The target is a HicB family antitoxin from a type II toxin-antitoxin system of Cytophagales, and the sequence used may be just one domain of it. Its binding site combines a helical region with a neighbouring strand rich in charged side chains, and the binder is a nanobody. All structures and outcomes here are computed, so experiments might tell a different story.

Target sequence: MPNKIGHEAHYNDGKHSVNVKLSLIEFEEDGLFFVYSPALDLTGYGKTHEEARDSYNVAMEEFIKYTTNKKTTAEVLANLGWNVSKKKRISAPSLSELLQSRVYLEEIFTEKQFRKTDEEVNIPSFA

Starting nanobody: QVQLVESGGGLVQAGGSLRLSCTASGRTSGIDDMAWFRQAPGKEREFLATVDWSSGSTYYMDSVKGRFTISRDKGKNTVYLQMDSLKPEDTAVYYCTALDSRGDGEPYWGQGTQVTVSS

Modelled complex:
Amino acid sequence: MPNKIGHEAHYNDGKHSVNVKLSLIEFEEDGLFFVYSPALDLTGYGKTHEEARDSYNVAMEEFIKYTTNKKTTAEVLANLGWNVSKKKRISAPSLSELLQSRVYLEEIFTEKQFRKTDEEVNIPSFA
Amino acid sequence: QVQLVESGGGLVQAGGSLRLSCTASGRTSGIDDMAWFRQAPGKEREFLATVDWSSGSTYYMDSVKGRFTISRDKGKNTVYLQMDSLKPEDTAVYYCTALDSRGDGEPYWGQGTQVTVSS
């Protein structure tokens, strides 16, 4: 996995996607492993960390596919607290903003032992 | 490897103030966020506040909002916790943490600094 970090928006360059770096929160509860994306409010789980990550990846792929097919990406991200400009530039909320809006994230920080990792997500064009 | 050293703890009377500091050293370039937690005897660890290292944006738990202020000085690789209007219930070991997505994902923890608030 490349260790690159960046928010990237492509406009009129022949590439129609946006790369963003998102935080993933990983924790264990009641014998299960969880992977949570606060920025997208998506959760995966499983009996092992690997299963939880695979579950999350499926949820992420379905989220991207559904919002792209329905052409609702900008609206859905805005409702999740993302900054979406008129030029379709996007940026994810900060951890502080997410703690303010995601009750589940605040619960995790308060009650769980967690790990924080990153993923790079390519969000198809919605211009 | 990131090492975190807290300081500034001590004994203080109720209503008083303390300022905690936490200085990061080592491979600090990947730090995304810093936070303060505390743990009182016989209780579970409690999250208090966090600051985004890049933007300076903050978040506070209700238990300390209005009384505690988290801040950072990027030039000194230091995060602070200004604690005002201290109560005996604030007595705890205070821990600084750093969230660094470039490692294995485990938060880095300092050794803690004791704060004792007498009535």
């Amino acid at each position: 996995m490349p260790n690159k970090i960046g928010h990237e928006a492509h406009y009129n360059d022949g590439k129609h996607s946006v790369n963003v770096k998102l935080s993933l929160i990983e924790f264990e509860e009641d014998g299960l492993f969880f992977v949570y994306s606060p920025a997208l409010d998506l959760t995966g789980y499983g009996k092992t960390h690997e299963e939880a990550r695979d579950s999350y990846n499926v949820a992420m792929e379905e989220f991207i596919k559904y919002t792209t097919n329905k052409k609702t990406t900008a609206e859905v991200l805005a409702n999740l607290g993302w900054n979406v400009s008129k030029k379709k530039r996007i940026s994810a909320p900060s951890l502080s903003e997410l703690l303010q809006s995601r009750v589940y994230l605040e619960e995790i920080f308060t009650e769980k032992q967690f790990r924080k990792t990153d993923e790079e997500v390519n969000i198809p064009s919605f211009a | 490897q990131v090492q975190l050293v807290e300081s500034g703890g001590g004994l203080v009377q109720a209503g008083g103030s303390l300022r905690l500091s936490c200085t990061a050293s080592g491979r600090t370039s990947g730090i995304d966020d810093m936070a303060w937690f505390r743990q009182a005897p016989g209780k579970e660890r409690e999250f208090l506040a966090t600051v985004d290292w890049s933007s300076g944006s903050t978040y506070y738990m209700d238990s300390v909002k209005g009384r505690f202020t988290i801040s950072r000085d990027k030039g000194k690789n230091t995060v602070y916790l200004q604690m005002d209007s201290l109560k005996p219930e604030d007595t705890a070991v205070y821990y600084c943490t750093a969230l660094d997505s470039r490692g294995d994902g485990e938060p880095y923890w300092g050794q803690g600094t004791q704060v004792t608030v007498s009535s």

Numbering runs sequentially along each chain, with no antibody scheme, and every swap is in the binder. At the start, the binder's CDR2 loop and framework meet the target's helical region around Ser96, Leu99 and Phe109. CDR3 follows the target from Phe114 to Asp118, while CDR1 reaches target Leu95 and Lys116. Each variant is built on, and compared with, the best design so far, called the baseline.

The first variant combines p.Gly30Ser in CDR1 with p.Arg102Asp in CDR3 and comes out about level in the prediction, so the baseline stays. Neither position touches the target steadily, before or after. Binder Ser101 loses its hydrogen bond to target Asp118, but neither that loss nor the charge reversal has an evident net cost.

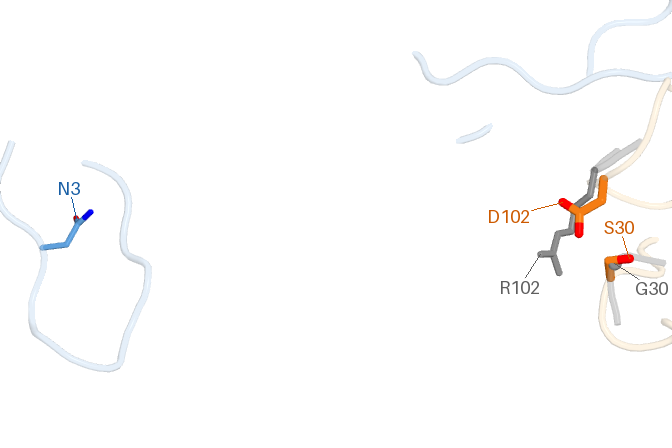
The swaps p.Arg102Asp and p.Gly30Ser are shown with target Asn3, with old side chains gray, new ones orange and target residues blue. These views use one predicted model apiece and draw its polar contacts as dashes; the discussion ignores those that don't recur across predictions.

With p.Gly30Ser, p.Tyr59Phe in CDR2 and p.Ser101Asp in CDR3, the binder is predicted to bind much more weakly. Binder Tyr59 had hydrogen-bonded to target Glu106, and binder Ser101 to target Asp118. An aspartate facing Asp118 could be repelled, but the variant cannot be placed reliably on the target, so its new contacts are unknown.

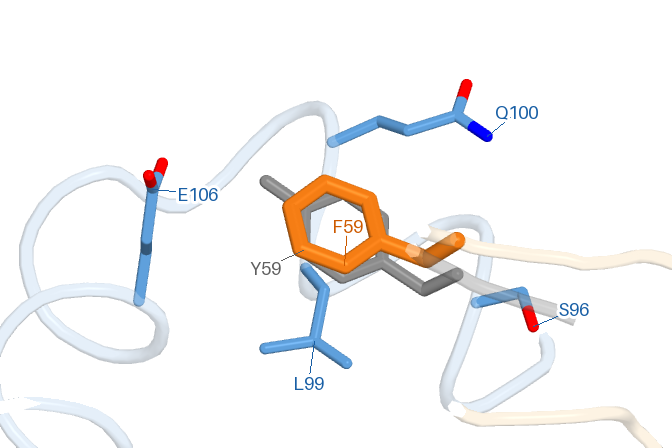
The swap p.Tyr59Phe is shown with target Ser96, Leu99, Gln100 and Glu106.

Pairing p.Tyr59Phe with p.Arg102Asp leaves predicted binding essentially unchanged, and neither is adopted. Phenylalanine lacks the hydroxyl that bonded to target Glu106, yet still lies against target Ser96, Leu99 and Gln100. This suggests that the ring matters more than its hydrogen bond.

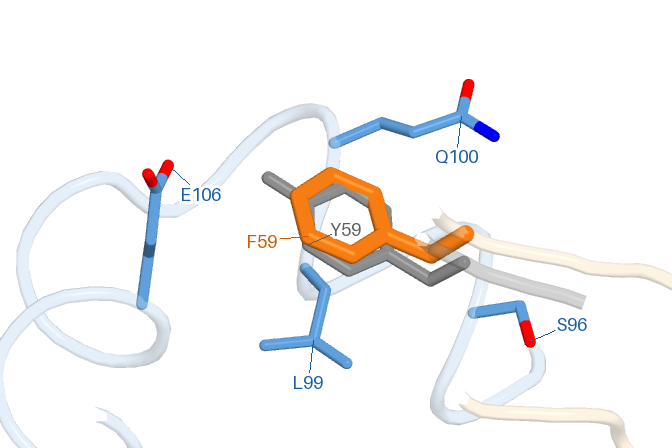
Target Ser96, Leu99, Gln100 and Glu106 are drawn around p.Tyr59Phe.

The variant with p.Asp32Gln in CDR1 and p.Asp104Thr in CDR3 comes out far behind in the prediction. Binder Asp32 had a salt bridge to target Lys116, and binder Asp104 a backbone hydrogen bond to target Arg115. Neutral glutamine would ease repulsion from nearby target Asp118 but forfeit the bridge. That may be a poor trade, though no dependable structure confirms it.

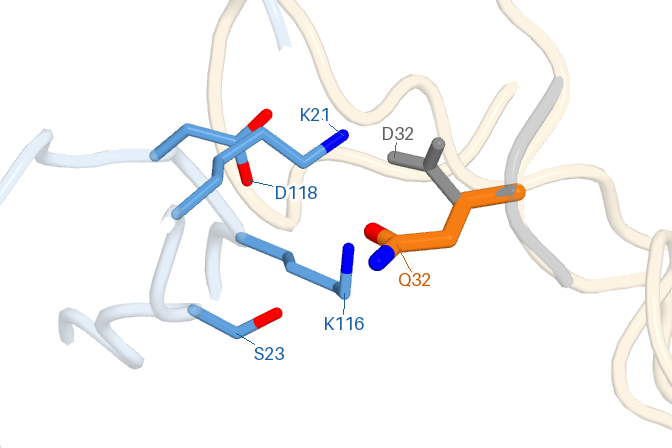
The swap p.Asp32Gln is overlaid on the baseline pose with target Lys21, Ser23, Lys116 and Asp118.

Next come p.Tyr59Pro and p.Asp104Pro, and predicted binding weakens sharply. Proline at 59 removes the ring that covered the target's helical surface. At 104 it constrains a backbone that had bonded to target Arg115, and removes its amide hydrogen. Either could explain why the binder finds no clear placement.

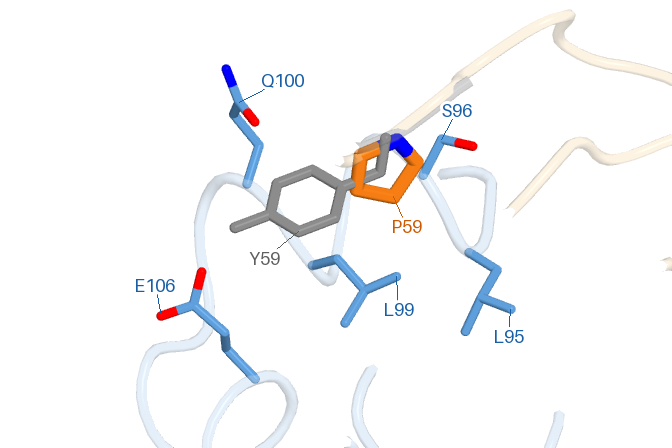
Laid onto the baseline pose, p.Tyr59Pro appears with target Leu95, Ser96, Leu99, Gln100 and Glu106.

The CDR2 swaps p.Asp52Asn and p.Thr58Ile, joined by p.Gly105Ser in CDR3, put the variant far behind in the prediction. Binder Asp52 and Thr58 only grazed the target near Ser96, whereas Gly105 paired backbone to backbone with target Lys116. Glycine allows conformations that other residues resist, making its loss a plausible cause, although the new geometry is uncertain.

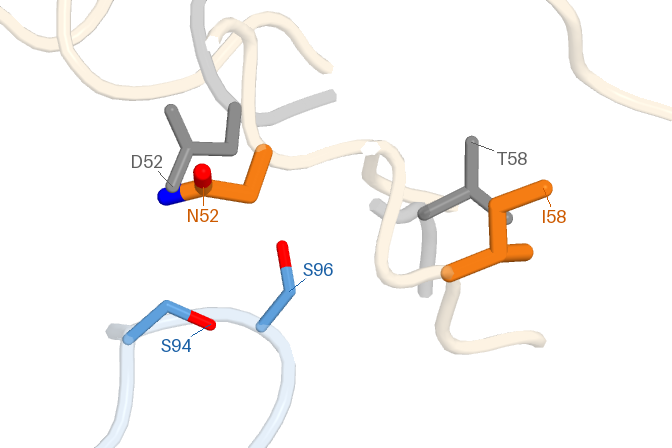
The swaps p.Asp52Asn and p.Thr58Ile are shown with target Ser94 and Ser96.

A variant carrying p.Asp104Tyr and p.Gly105Gln is predicted to bind far more weakly. The old residues both held the target strand through their backbones, at Arg115 and Lys116 respectively. Two larger side chains may keep the loop from lying so close, but the modelled complex is too uncertain to show this.

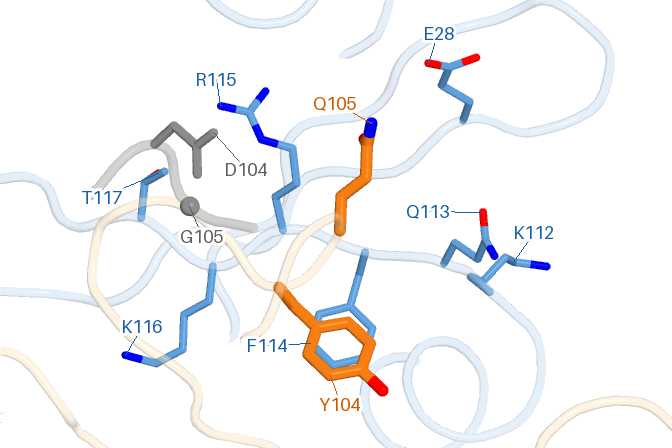
The swaps p.Gly105Gln and p.Asp104Tyr are overlaid on the baseline pose with target residues including Phe114, Arg115 and Lys116.

Combining p.Tyr59Arg with p.Gly105Ser leaves the design far behind in the prediction, with no trustworthy arrangement on the target. A flexible, charged side chain replaces the ring over target Leu99, and the glycine that paired with target Lys116 is gone. Each variant replacing Gly105 has fared badly, though always with other swaps present.

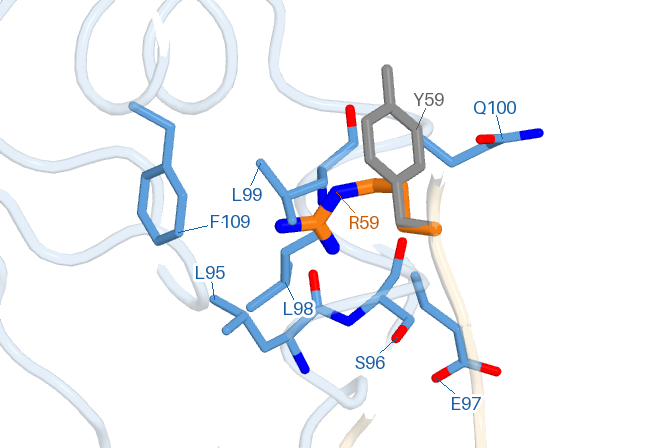
The swap p.Tyr59Arg is laid onto the baseline pose with target residues including Ser96, Leu99, Gln100 and Phe109.

With p.Ser57Ala in CDR2 and p.Asp104Ser, the binder is predicted to bind much more tightly, and both swaps enter the baseline. Binder Ala57 keeps the backbone hydrogen bond to target Ser96, which needs no side-chain hydroxyl. Binder Ser104 now only brushes target Arg115, and binder Glu106 loses its salt bridge to that arginine. These contacts do not explain the gain, and neither swap can be credited alone.

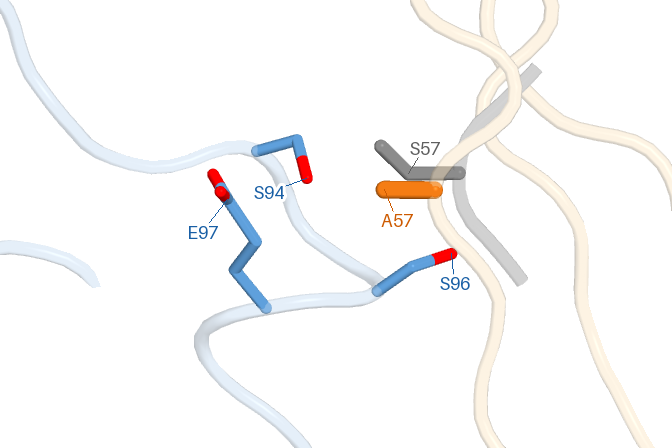
The swap p.Ser57Ala is shown with target Ser94, Ser96 and Glu97.

On this baseline, p.Gly30Ser and p.Tyr59Phe come out ahead in the prediction and are carried forward. Binder Ser30 makes no lasting contact, while Phe59 keeps the ring's packing without the bond to target Glu106. Elsewhere, binder Asp32 settles against target Lys116, and binder Ser101 loses its hold on target Thr117 and Asp118. The source of the gain is unclear. Both swaps appeared earlier in level variants, so their value may depend on the surrounding sequence.

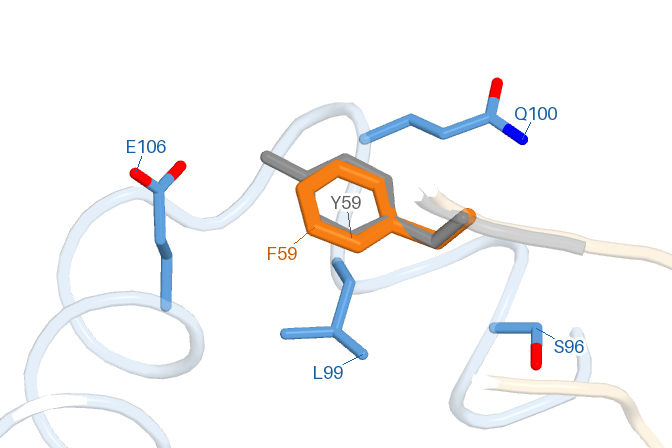
The swap p.Tyr59Phe appears beside target Ser96, Leu99, Gln100 and Glu106.

Adding p.Thr58Val in CDR2 with p.Leu99Asn and p.Ser101Phe in CDR3 greatly weakens predicted binding. Binder Leu99 had nestled against target Phe109, Phe114 and Lys116, a largely greasy patch that should suit polar asparagine poorly. Binder Thr58 had bonded to target Gln100 through its backbone, and Ser101 made only glancing contact. With no reliable new structure, losing the leucine is a reasonable suspect, though bulk at 101 could also hurt.

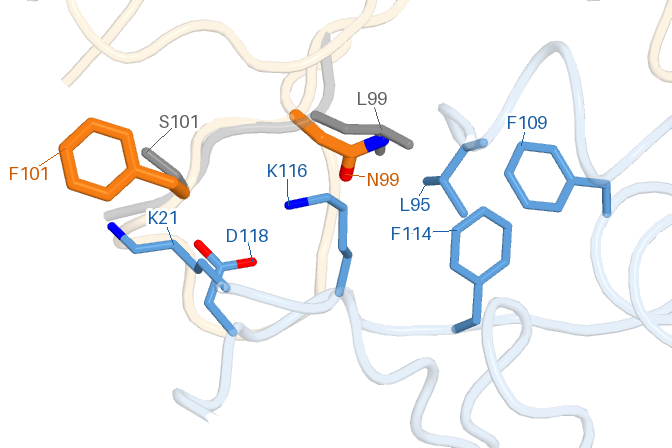
The swaps p.Leu99Asn and p.Ser101Phe are overlaid on the baseline pose with target residues including Phe109, Phe114, Lys116 and Asp118.

The pair p.Ala57Ser and p.Ser104Glu comes out far behind in the prediction, and its placement is unresolved. In the baseline, binder Ala57 rests against target Glu97, and the backbone of binder Ser104 bonds to target Arg115. Serine may fit less well at 57, or glutamate may be too long at 104. A negative charge near the arginine is evidently no guarantee of a gain.

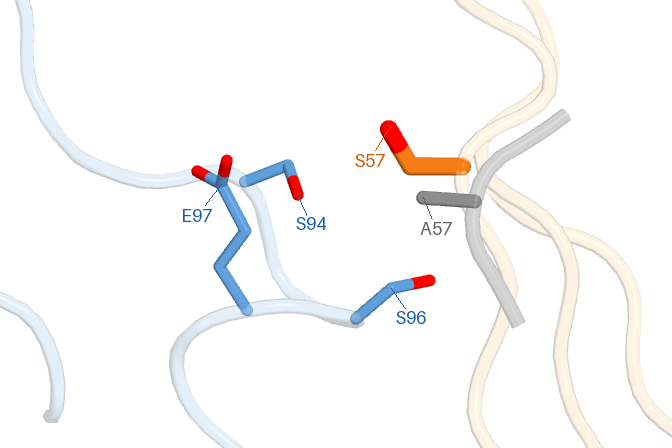
Target Ser94, Ser96 and Glu97 are drawn with p.Ala57Ser.

With p.Ser101Ala and p.Gly105Ile, much weaker binding is predicted. Binder Ser101 only skimmed target Lys116 and Asp118, while Gly105 supplied the backbone pairing with Lys116. Branched isoleucine is a restrictive replacement for glycine. No firm structure emerges, but the result fits the idea that this part of CDR3 needs to stay small and flexible.

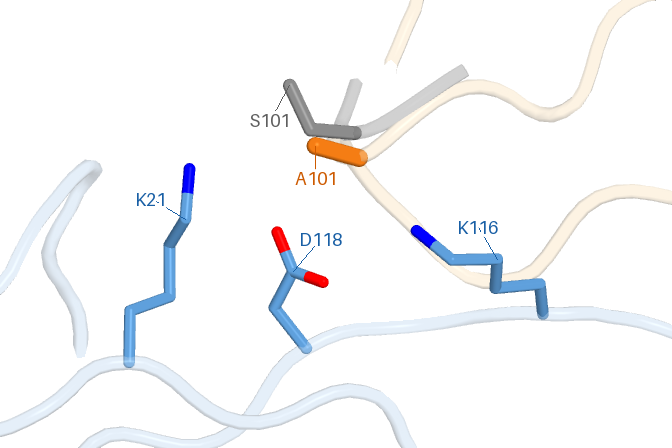
The swap p.Ser101Ala is shown with target Lys21, Lys116 and Asp118.

The variant with p.Asp33Leu in CDR1 and p.Ser104Asp and p.Glu106Trp in CDR3 comes out ahead in the prediction and becomes the baseline. Binder Leu33 meets target Leu95 as aspartate did, now with matching hydrophobic chemistry. Binder Asp104 makes a salt bridge to target Arg115 in place of serine's backbone bond. Where binder Glu106 leaned on that arginine, Trp106 lies against target Phe109 and Phe114 and hydrogen-bonds to the Phe109 backbone.

The rest of the interface shifts too. Binder Asp52 gains hydrogen bonds to target Ser94 and the Leu95 backbone, and binder Phe47 trades target Leu99 for Thr110, while some packing by binder Asp32 and Thr50 is lost. Better coverage of hydrophobic surface is a plausible explanation, but the three swaps share the credit.

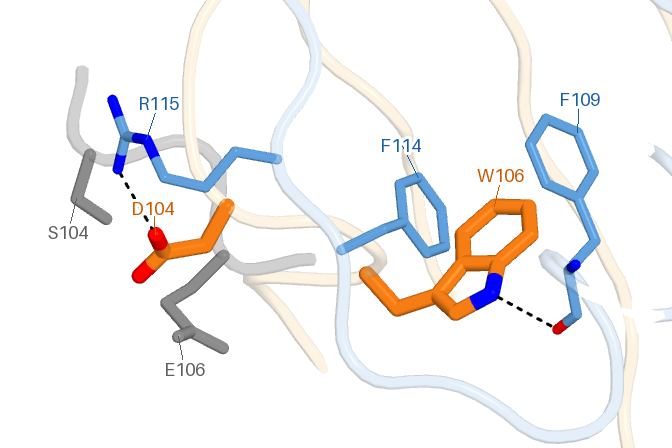
The swaps p.Glu106Trp and p.Ser104Asp are shown with target Phe109, Phe114 and Arg115, the old binder laid onto the new pose.

Three CDR3 swaps, p.Ser101Tyr, p.Asp104Arg and p.Trp106Val, give a variant predicted to bind far more weakly. Arginine puts a like charge where the salt bridge to target Arg115 was, and valine lacks tryptophan's reach across target Phe109 and Phe114. Tyrosine adds bulk where binder Ser101 had a backbone bond to target Lys116. Any of these could contribute, and the new contacts cannot be read with confidence.

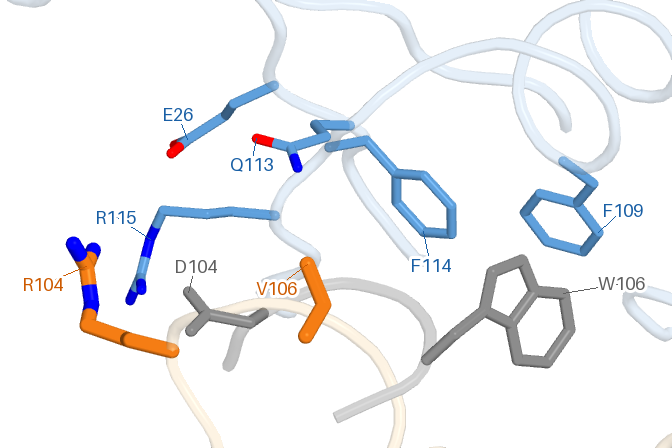
The swaps p.Asp104Arg and p.Trp106Val are overlaid on the baseline pose with target residues including Phe109, Phe114 and Arg115.

Introducing p.Thr50Gly in CDR2 and p.Gly103Arg in CDR3 sets the design far behind in the prediction. Binder Thr50 had hydrogen-bonded to target Ser96 and touched target Leu99, and glycine has no side chain to offer them. In this baseline it is binder Gly103 that pairs with the backbone of target Lys116, so arginine would bring bulk and positive charge to an already positive stretch. Either change may account for the lack of a well-defined complex.

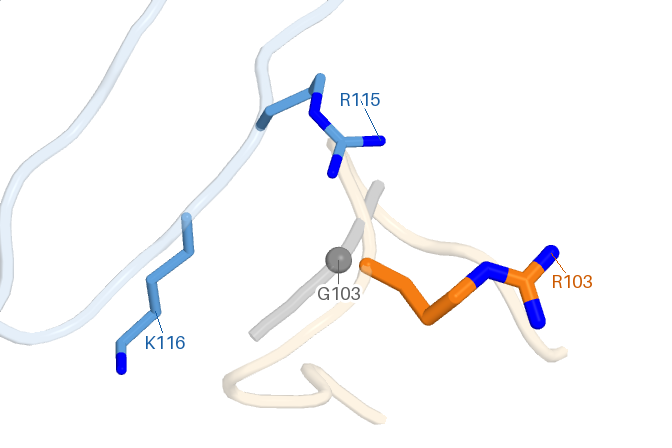
Laid onto the baseline pose, p.Gly103Arg appears with target Arg115 and Lys116.

With p.Asp52Tyr and p.Gly103Ser, the binder is predicted to bind more weakly, and the baseline stands. Binder Asp52 had a network of hydrogen bonds to target Ser94, Ser96 and the backbone of Leu95 and Ser96. Tyr52 rests against Ser94 and Leu95 but offers only a backbone bond to Ser96. Binder Ser103 preserves the pairing with target Lys116 as neighbouring backbone bonds rearrange, so the lost network at 52 seems the likelier cause.

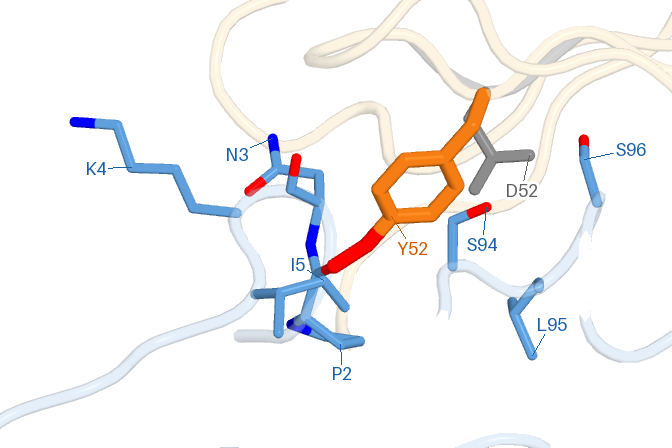
The swap p.Asp52Tyr is shown with target residues including Ser94, Leu95 and Ser96.

The variant with p.Gly103Tyr and p.Asp104Tyr comes out far behind in the prediction. Binder Tyr103 loses the backbone pairing with target Lys116 and hardly reaches Arg115. Binder Tyr104 lies against target Phe114 and Arg115 but cannot form the salt bridge. Binder Leu99 and Ser101 also lose contacts with Lys116, suggesting that the two rings displace the loop from the strand.

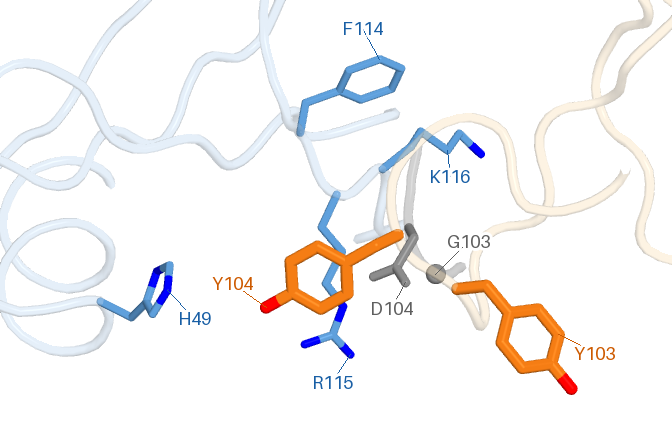
The swaps p.Asp104Tyr and p.Gly103Tyr are shown with target His49, Phe114, Arg115 and Lys116.

The best design overall carries p.Gly30Ser, p.Asp33Leu, p.Ser57Ala, p.Tyr59Phe and p.Glu106Trp, with position 104 back at its original aspartate. It comes out far ahead of the start in the prediction, and its interface is modelled with confidence.

Final nanobody: QVQLVESGGGLVQAGGSLRLSCTASGRTSSIDLMAWFRQAPGKEREFLATVDWSSGATFYMDSVKGRFTISRDKGKNTVYLQMDSLKPEDTAVYYCTALDSRGDGWPYWGQGTQVTVSS

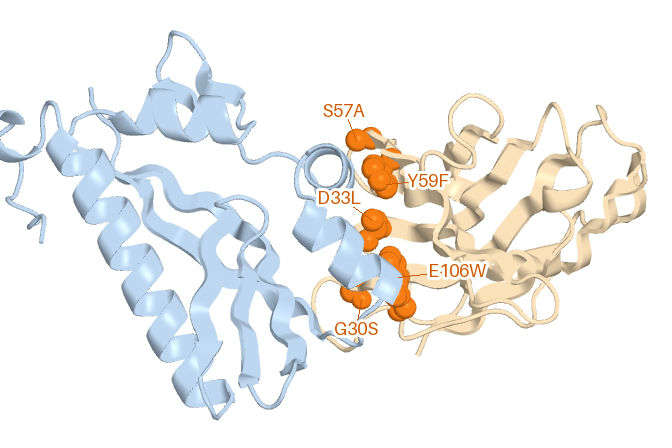
The final complex is shown with the target pale blue, the binder pale orange and the side chains that differ from the start as orange spheres.

Against the target's helical region, the predictions favor a mostly hydrophobic binder face: leucine at 33, alanine at 57 and an aromatic ring at 59, supported by framework Phe47 and Met61. Beside these, they favor short polar side chains at binder positions 50 and 52 to hydrogen-bond around target Ser94 and Ser96. Over target Phe109 and Phe114, the preferred binder has leucine at 99 and tryptophan at 106.

Along the strand, the predictions favor binder aspartates at 32 and 104 facing target Lys116 and Arg115, although serine also serves at 104. They also favor serine at binder position 101 and glycines at 103 and 105, which probably let the backbones meet. Since the swaps always came in groups, the cautions are inferences: avoid bulk or proline at binder positions 103 to 105, like charges facing the strand, and the loss of hydrophobic side chains at binder positions 59 and 99.